# Side-chain swaps in a minibinder against a cyanobacterial DUF4168 protein

The starting design is a helical minibinder of 63 residues that lays its second and third helices against a DUF4168 domain-containing protein from unclassified Cyanobacteriota. The target sequence used here may be only one domain of that protein.

Target sequence: MIKRILTGSSIFVLLLLSGLPAQAQTQDPAPQSPEAAPEPEAAPEVDVSADEVQKFANAIREMQQIQDEAHNQAIQVLEQSGLSPDRFNEILRSQREPEAPPSTAITPDEQQQFDQAYNQILQIRQDTESRMEQAIIQEGLEIERFNQIFAMVQQSPELRQQVEQILQQGERTSRLS

Starting design: SFEEKLKSLLEKAAKKNPEAQYLLIFFRLAEDDGPPPSLRRVLYALYYIIIEKILKEEEKEKQ

Folding the sequences together gives this model.
């Protein structure tokens, strides 16, 4: 049994710098506007209020908790399935990739165990996505606005630092030892 | 890509860590039914965080 370590590592926001498909969002042809004055003053905190940064960070914290709960639930489903994780992944891969057959034939019992666990995990995932959307809305952010703030946080070291500080403050208050 | 990097890290961890094997399953399900575009960025970030936690715990166990 793995001990629960409440490490909602607030540093993880900083790791988003180079890990996401940063250019995929703006594949529009760059406007070739004649030399507009280069206004560097990046979309600064003026475009995102301190209140919105707080709401954003609160939503991220809740989404981390929701994700952790979902993964724990999925682990429990798989542990109760009768299939080892290795075997479950093997069966799953074989159904996705015809070129990756299982090492041994799938027995009828295994197929039934797989189908039952697969459907339960699918439900957990769908519920998780709904809960994450609700976490954003309950903070008072529209989802579109949340994503705008997320993109700004990815591009602004100052916004990332603000979010990180808020997440660390919440983590400190939840520590018991 | 970041998605491919995540999958590679998960697959490596899953060869030796049963908890990572479970998380790989969850990740593969996300590939099939893909999260709504509005949640895609944050979900991938959350997956990376979980993988990082697993890898750090594996380092501690080797101590």
């Amino acid at each position: 049994m793995i001990k629960r370590i409440l490490t909602g590592s607030s540093i993880f926001v900083l790791l988003l710098l180079s890990g996401l498909p940063a250019q995929a969002q703006t594949q529009d042809p760059a406007p070739q506007s004649p030399e507009a004055a280069p206004e560097p003053e990046a979309a600064p905190e003026v475009d995102v209020s301190a209140d919105e940064v707080q709401k954003f960070a609160n939503a991220i914290r809740e989404m981390q908790q929701i994700q952790d709960e979902a993964h724990n639930q999925a682990i429990q489903v798989l542990e109760q399935s009768g299939l080892s994780p290795d075997r479950f992944n093997e069966i799953l891969r074989s159904q996705r990739e015809p070129e990756a057959p299982p090492s041994t034939a799938i027995t009828p019992d295994e197929q039934q165990q797989f189908d039952q666990a697969y459907n339960q995990i699918l439900q957990i995932r769908q519920d998780t996505e709904s809960r994450m959307e609700q976490a954003i809305i309950q903070e008072g952010l529209e989802i579109e606005r949340f994503n705008q703030i997320f993109a700004m946080v990815q591009q602004s070291p100052e916004l990332r630092q603000q979010v990180e500080q808020i997440l660390q403050q919440g983590e400190r208050t939840s520590r018991l030892s | 890509s970041f998605e491919e990097k995540l999958k590679s890290l998960l697959e490596k961890a899953a060869k030796k860590n049963p908890e990572a094997q479970y998380l790989l399953i969850f990740f593969r399900l996300a590939e099939d039914d893909g999260p709504p575009p509005s949640l895609r960025r944050v979900l991938y970030a959350l997956y990376y965080i979980i993988i990082e936690k697993i890898l750090k715990e594996e380092e501690k166990e080797k101590q």

On the binder's second helix, Tyr22, Ile25, Phe26 and Leu29 meet a largely nonpolar target surface that includes Ile75, Leu78, Phe88 and Ile121. On the third, Val42 and Leu46 rest against target Met63, while binder Asp32 and Lys53 form salt bridges with target Arg96 and Asp68, respectively.

However plausible they seem, all structures and binding effects here are computed, not measured. Each variant carries one swap in the binder and is compared with the parent sequence, meaning the best design up to that point.

## p.Ile25Thr

The swap under evaluation is p.Ile25Thr, and the resulting binder is predicted to hold the target more loosely than the parent sequence. Ile25, on the second helix, lies against target Leu78, Phe88 and Asn89. Threonine is smaller and more polar, and probably covers this patch less well, but the variant cannot be placed reliably enough to describe its contacts.

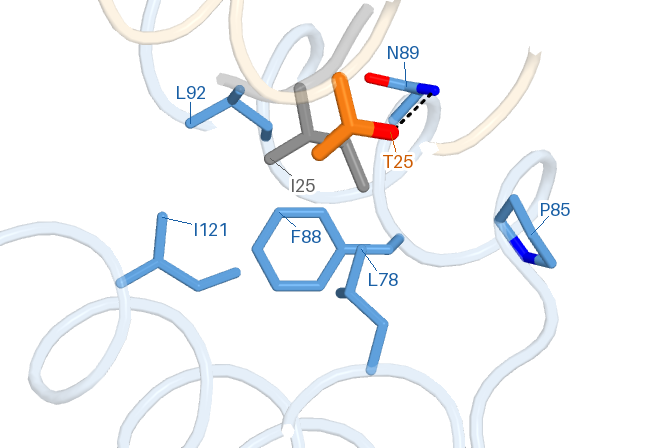
The p.Ile25Thr site near target Leu78, Phe88 and Asn89, with the old side chain gray, the new one orange and target residues blue. Each close-up shows one of several predicted models, with close polar atoms joined by dashes; some don't hold up in repeat predictions, and the text doesn't count them.

## p.Asp33Glu

Introducing p.Asp33Glu is expected to leave binding intact. This loop aspartate only grazes target Leu122 and Arg125. Glutamate forms a backbone hydrogen bond with Arg125, but lengthening the acidic side chain brings no evident benefit, and the parent is retained.

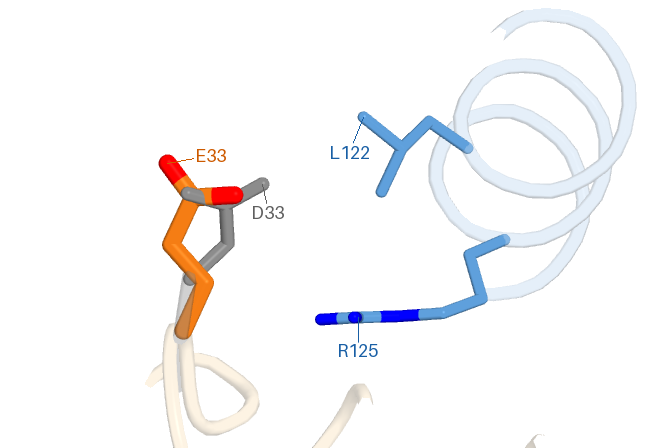
The p.Asp33Glu swap beside target Leu122 and Arg125.

## p.Leu24Tyr

Variant p.Leu24Tyr has a predicted affinity similar to the parent's. On the second helix, tyrosine rests on target Asn89, which leucine scarcely reaches. Binder Gln21 and Arg28 meanwhile lose their hydrogen bonds to that asparagine, so gains and losses may cancel.

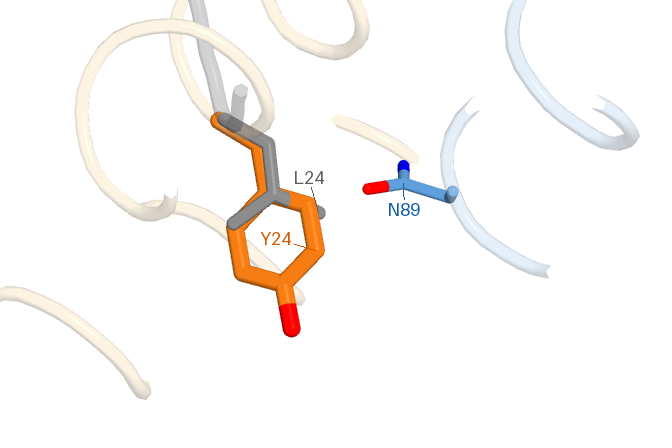
The p.Leu24Tyr swap next to target Asn89.

## p.Lys53Gln

With p.Lys53Gln, the resulting binder is predicted to be far tighter than the parent sequence. Lys53, on the third helix, forms a salt bridge with target Asp68; the neutral glutamine instead lies against target Phe12. The binder repositions, bringing its Tyr22, Phe26 and Pro35 onto target Ala74, Ile124 and Glu129, respectively, while its Ile25 leaves target Leu78.

An exposed salt bridge often contributes little because water competes for both charges, and giving this one up may permit a better overall fit. The variant becomes the parent sequence.

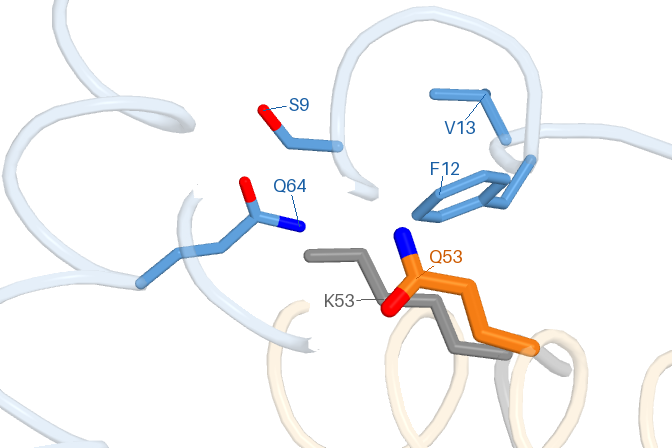
The p.Lys53Gln swap near target Phe12 and Gln64, with the old binder laid onto the new pose.

## p.Glu52Arg

Introducing p.Glu52Arg should, by prediction, leave binding much as it is. Glu52 on the third helix only brushes target Leu15, and arginine finds no lasting partner. The charge reversal is probably tolerated because the position is peripheral.

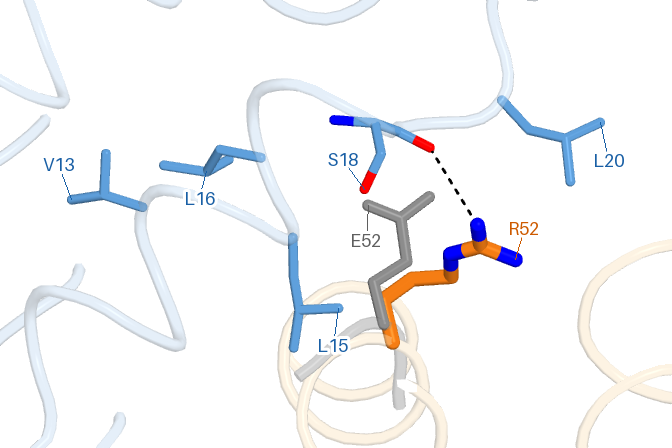
The p.Glu52Arg swap near target Val13, Leu15 and Leu16.

## p.Leu29Met

Variant p.Leu29Met has a far lower computed affinity than the parent sequence. Leu29, on the second helix, sits against target Tyr118 and Ile121 and makes a backbone hydrogen bond with Arg125. The longer, flexible methionine keeps these and reaches target Leu122. However, the binder shifts, and its Tyr22 loses target His71 and Ala74. The cost may lie in that rearrangement, since the local contacts do not explain it.

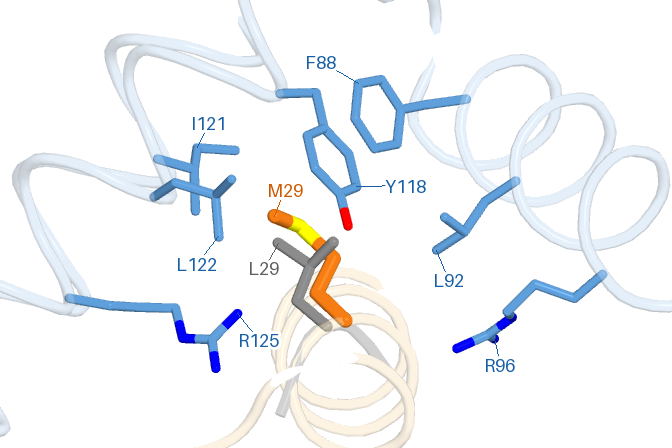
The p.Leu29Met swap among target Tyr118, Ile121, Leu122 and Arg125, with the old binder laid onto the new pose.

## p.Ala45Asn

When p.Ala45Asn is evaluated, the modelled binder is about as tight as the parent. Both alanine and asparagine contact target Phe150 from the third helix. Although binder Leu46 loses target Gln64 and binder Leu29 loses its backbone bond to target Arg125, the site appears to have room for a modest polar group.

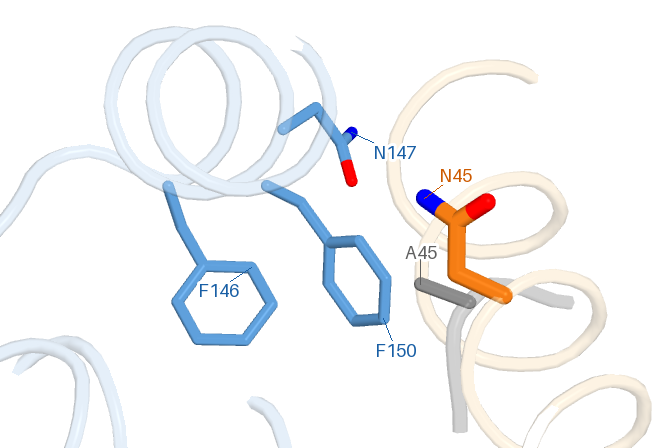
The p.Ala45Asn swap beside target Phe146, Asn147 and Phe150.

## p.Leu29Ile

Introducing p.Leu29Ile is predicted to lower binding sharply. Isoleucine keeps leucine's contacts with target Tyr118 and Ile121 and adds Phe88 and Leu122, but lacks the backbone bond to Arg125. As with methionine, the binder moves and its Tyr22 leaves target His71 and Ala74. Branching close to the backbone may alter how the helix seats, even though size and hydrophobicity are conserved.

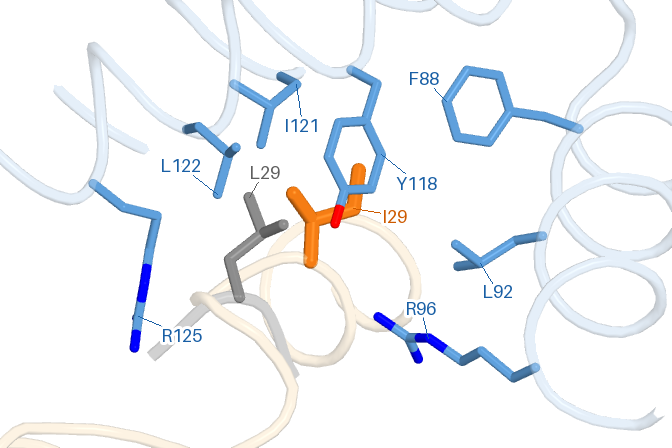
The p.Leu29Ile swap among target Phe88, Tyr118, Ile121 and Leu122.

## p.Val42Tyr

Variant p.Val42Tyr falls far below the parent sequence in predicted affinity. Val42 points from the third helix toward target Met63, Ile136 and Phe146. Tyrosine keeps Met63 but otherwise meets Ile60, Met132 and Phe150, and in the shifted complex binder Phe26 loses target Ala70 and Ile124. The ring is probably too bulky for the space valine occupies.

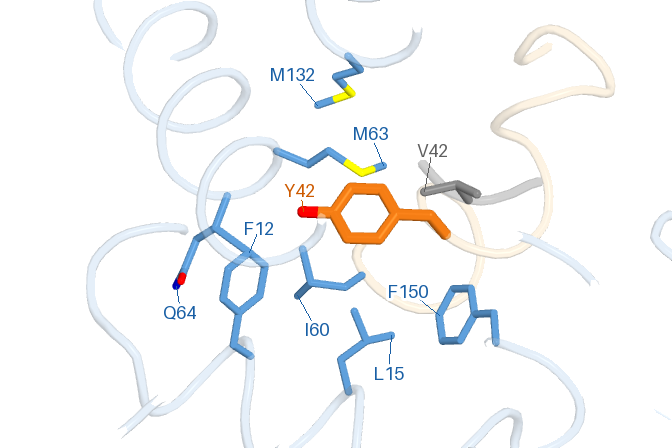
The p.Val42Tyr swap near target Ile60, Met63, Met132 and Phe150, with the old binder laid onto the new pose.

## p.Phe2Tyr

The next swap evaluated is p.Phe2Tyr, and the resulting binder is predicted to be much looser than the parent. Phe2, on the first helix, packs against target Phe150, whereas tyrosine merely skims target Leu17. The binder moves, and its Val42, Leu43 and Leu46 lose target Ile136, Glu129 and Met132, respectively. The added hydroxyl may be hard to accommodate in a nonpolar contact, unsettling the third helix as well.

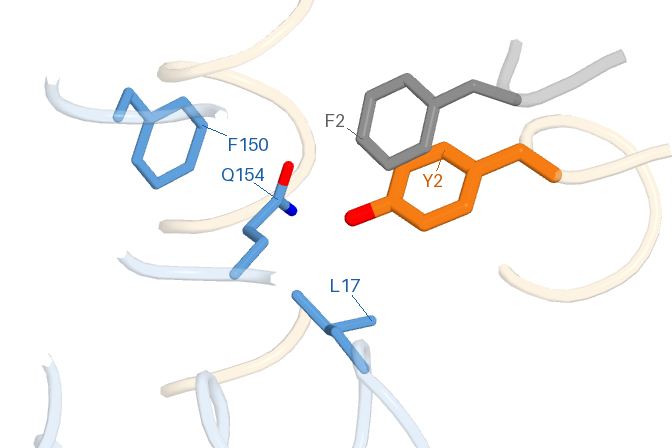
The p.Phe2Tyr swap with target Leu17, Phe150 and Gln154.

## p.Val42Ala

Introducing p.Val42Ala is predicted to raise binding. Alanine gives up valine's contacts with target Met63 and Ile136, keeps Phe146 and gains a backbone hydrogen bond with Asn147. Together with the tyrosine result, this suggests a cramped site where a small side chain, which also favors helix formation, lets the third helix settle. The gain comes despite binder Glu19 approaching the like-charged target Asp68. This variant becomes the parent sequence, carrying Gln53 and Ala42 forward.

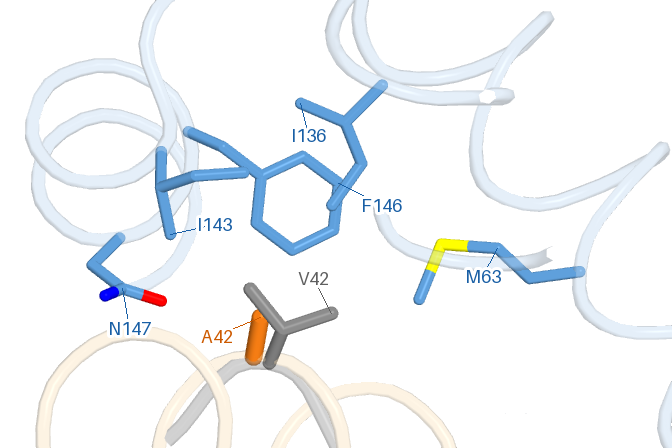
The p.Val42Ala swap near target Met63, Ile136, Phe146 and Asn147.

## p.Tyr22Ile

Variant p.Tyr22Ile is close to the parent in computed affinity. From the second helix, Tyr22 spans target His71, Ala74, Ile75, Leu78 and Pro85. Isoleucine misses Ala74 and Leu78 but holds the rest, which suggests that partial nonpolar coverage suffices without an aromatic ring.

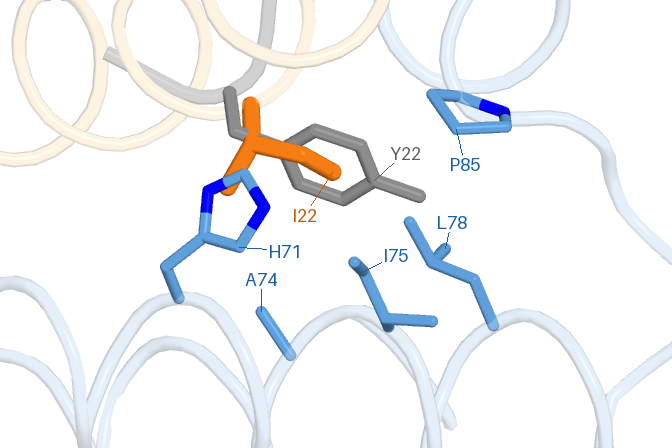
The p.Tyr22Ile swap against target His71, Ile75, Leu78 and Pro85.

## p.Arg41Gln

Evaluating p.Arg41Gln yields a binder predicted to be as tight as the parent sequence. Arg41, on the third helix, hardly engages target Glu144 and Asn147. Glutamine hydrogen-bonds to Asn147, but a bond at the edge of an interface may do little more than replace one with water.

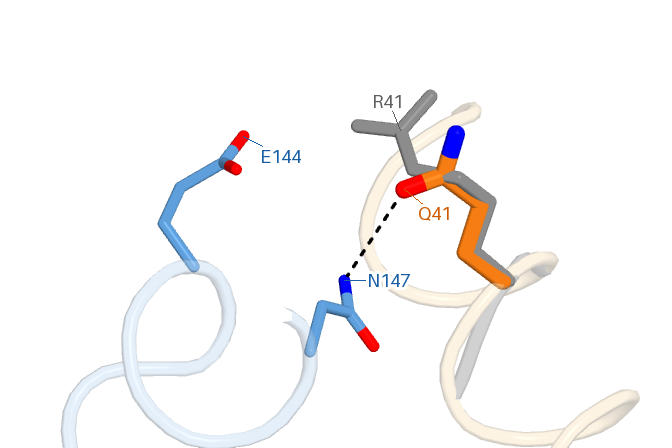
The p.Arg41Gln swap beside target Glu144 and Asn147.

## p.Ile25Tyr

Introducing p.Ile25Tyr is expected to lower binding. In the current parent, Ile25 contacts target Pro85, Phe88 and Asn89. Tyrosine hydrogen-bonds to Asn89 but packs against target Ile11 instead, and the binder shifts, losing the salt bridge between its Lys7 and target Glu97. With both threonine and tyrosine disfavored, the site seems to suit a medium-sized, wholly nonpolar residue.

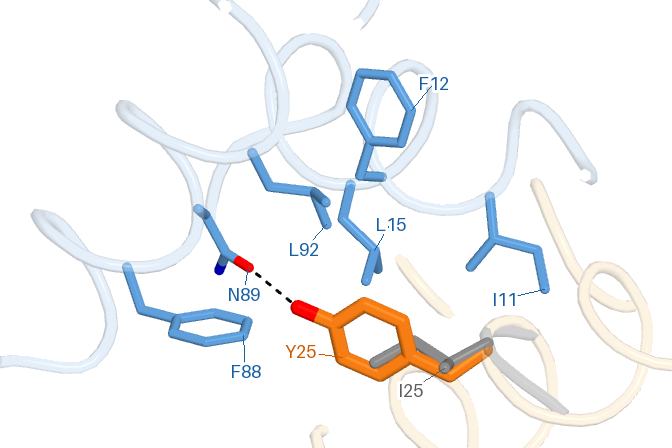
The p.Ile25Tyr swap near target Ile11, Phe88 and Asn89, with the old binder laid onto the new pose.

## p.Pro18Glu

Variant p.Pro18Glu has about the same modelled affinity as the parent. Pro18, early in the second helix, makes only glancing contact with target His71, while glutamate leans on target Pro85. The new contact forms no charge pair and appears to add little.

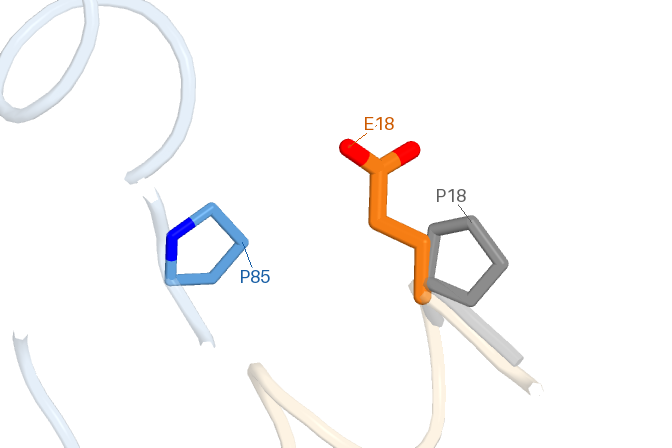
The p.Pro18Glu swap next to target Pro85.

## p.Leu29Gln

With p.Leu29Gln under evaluation, the resulting binder is predicted to match the parent sequence. Glutamine keeps leucine's packing on target Tyr118 and Ile121, extends to Leu122 and Arg125, and hydrogen-bonds to Arg125 and the Tyr118 backbone. These bonds may repay the cost of taking an amide out of water. Because glutamine also reaches Leu122, that contact alone is unlikely to explain the methionine and isoleucine results.

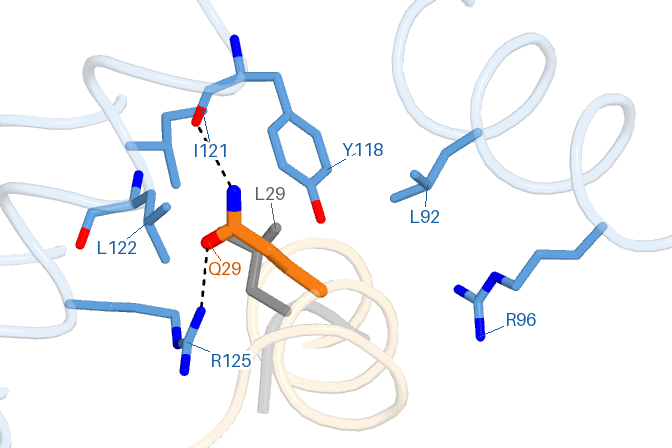
The p.Leu29Gln swap among target Tyr118, Ile121, Leu122 and Arg125.

## p.Arg28Lys

Introducing p.Arg28Lys leaves predicted binding essentially unchanged. Lysine, on the second helix, retains arginine's packing on target Leu92 and its backbone bond with Arg96. It loses the hydrogen bond to target Asn89 but also draws away from the positively charged Arg93, and the two effects may balance.

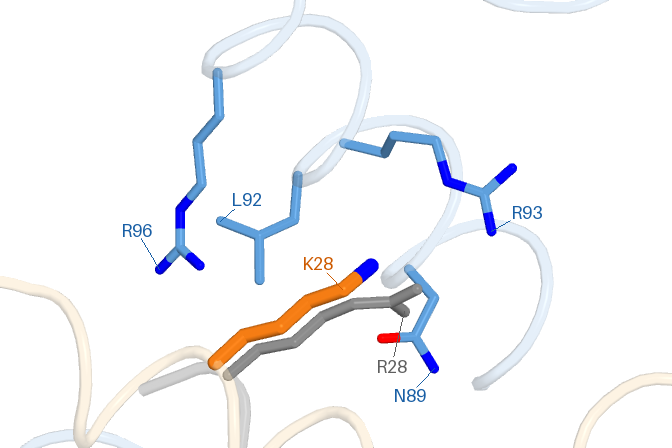
The p.Arg28Lys swap near target Asn89, Leu92, Arg93 and Arg96.

## p.Leu29Ala

Variant p.Leu29Ala resembles the parent in predicted affinity. Alanine gives up leucine's packing on target Tyr118 and Ile121 and makes a backbone hydrogen bond with Arg125, while binder Ile25 takes up contact with Ile121.

Hydrophobic bulk thus seems dispensable here. The tolerated glutamine and alanine leave the binder in place, whereas methionine and isoleucine displace it, so preserving the pose may matter most. The comparison is imperfect, because the latter pair were tested before Ala42 entered the parent.

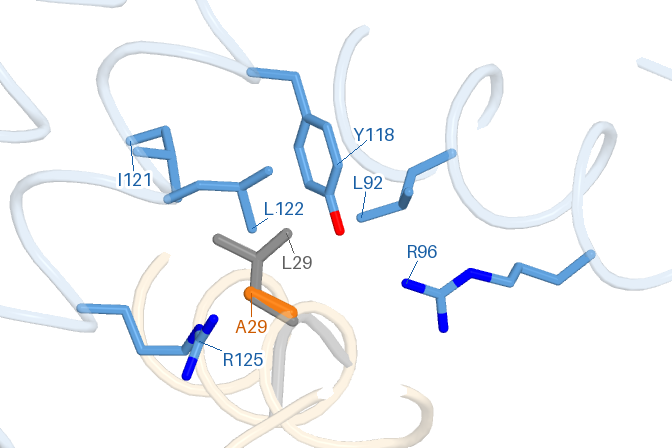
The p.Leu29Ala swap facing target Tyr118, Ile121 and Arg125.

## p.Leu39Ala

For p.Leu39Ala, the resulting binder is computed to be about as tight as the parent sequence. Leu39, on the third helix, lies across target Glu129 and Glu133, and alanine keeps only Glu129. The binder shifts, breaking the salt bridge from its Asp32 to target Arg96 while its Leu29 gains target Leu92 and Leu122. Leucine may contribute little against such an acidic surface.

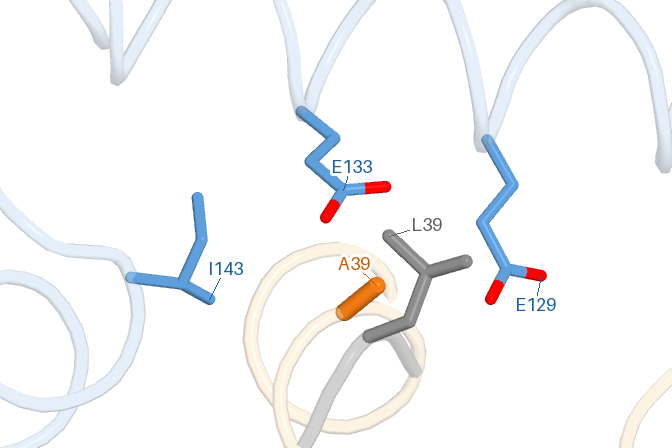
The p.Leu39Ala swap near target Glu129 and Glu133.

## The resulting design

The best design combines p.Lys53Gln and p.Val42Ala. It is predicted to bind far better than the starting design, and its interface is modelled with confidence. In this complex, binder Gln53 hydrogen-bonds to target Gln64, so the Phe12 contact seen earlier may not be essential to its benefit.

Final design: SFEEKLKSLLEKAAKKNPEAQYLLIFFRLAEDDGPPPSLRRALYALYYIIIEQILKEEEKEKQ

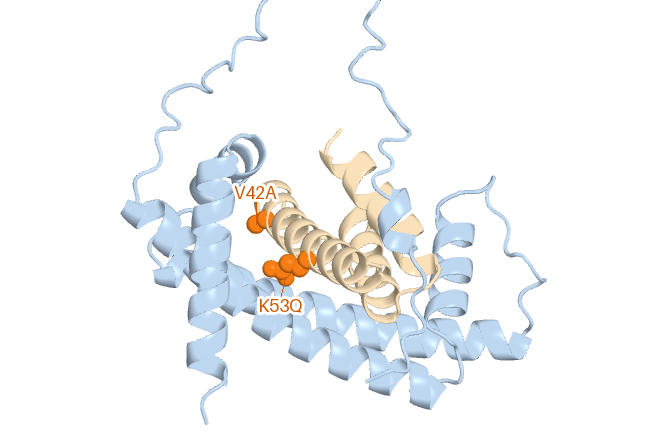
The whole final complex, with the target pale blue, the binder pale orange and the side chains that differ from the start as orange spheres.

## What the target wants from a binder

The predictions favor nonpolar packing from the binder's second helix, with isoleucine at position 25 against target Pro85 and Phe88, and tyrosine or isoleucine at 22 over target His71 and Ile75. Binder Phe26 and Leu46 also sit centrally, against target Ile121 and Met63 respectively, although neither is varied. Elsewhere, the models favor a small residue at binder position 42 against target Phe146, neutral glutamine over lysine at 53, and phenylalanine at 2 against target Phe150.

Binder position 29 accepts leucine, glutamine or alanine, and positions 18, 24, 28, 33, 39, 41, 45 and 52 tolerate the swaps tried without predicted gain. The swaps to avoid are tyrosine at 2, 25 or 42, threonine at 25, and methionine or isoleucine at 29. Overall, the predictions favor side chains that let the helices seat well together, and an extra local contact is a poor guide to that fit.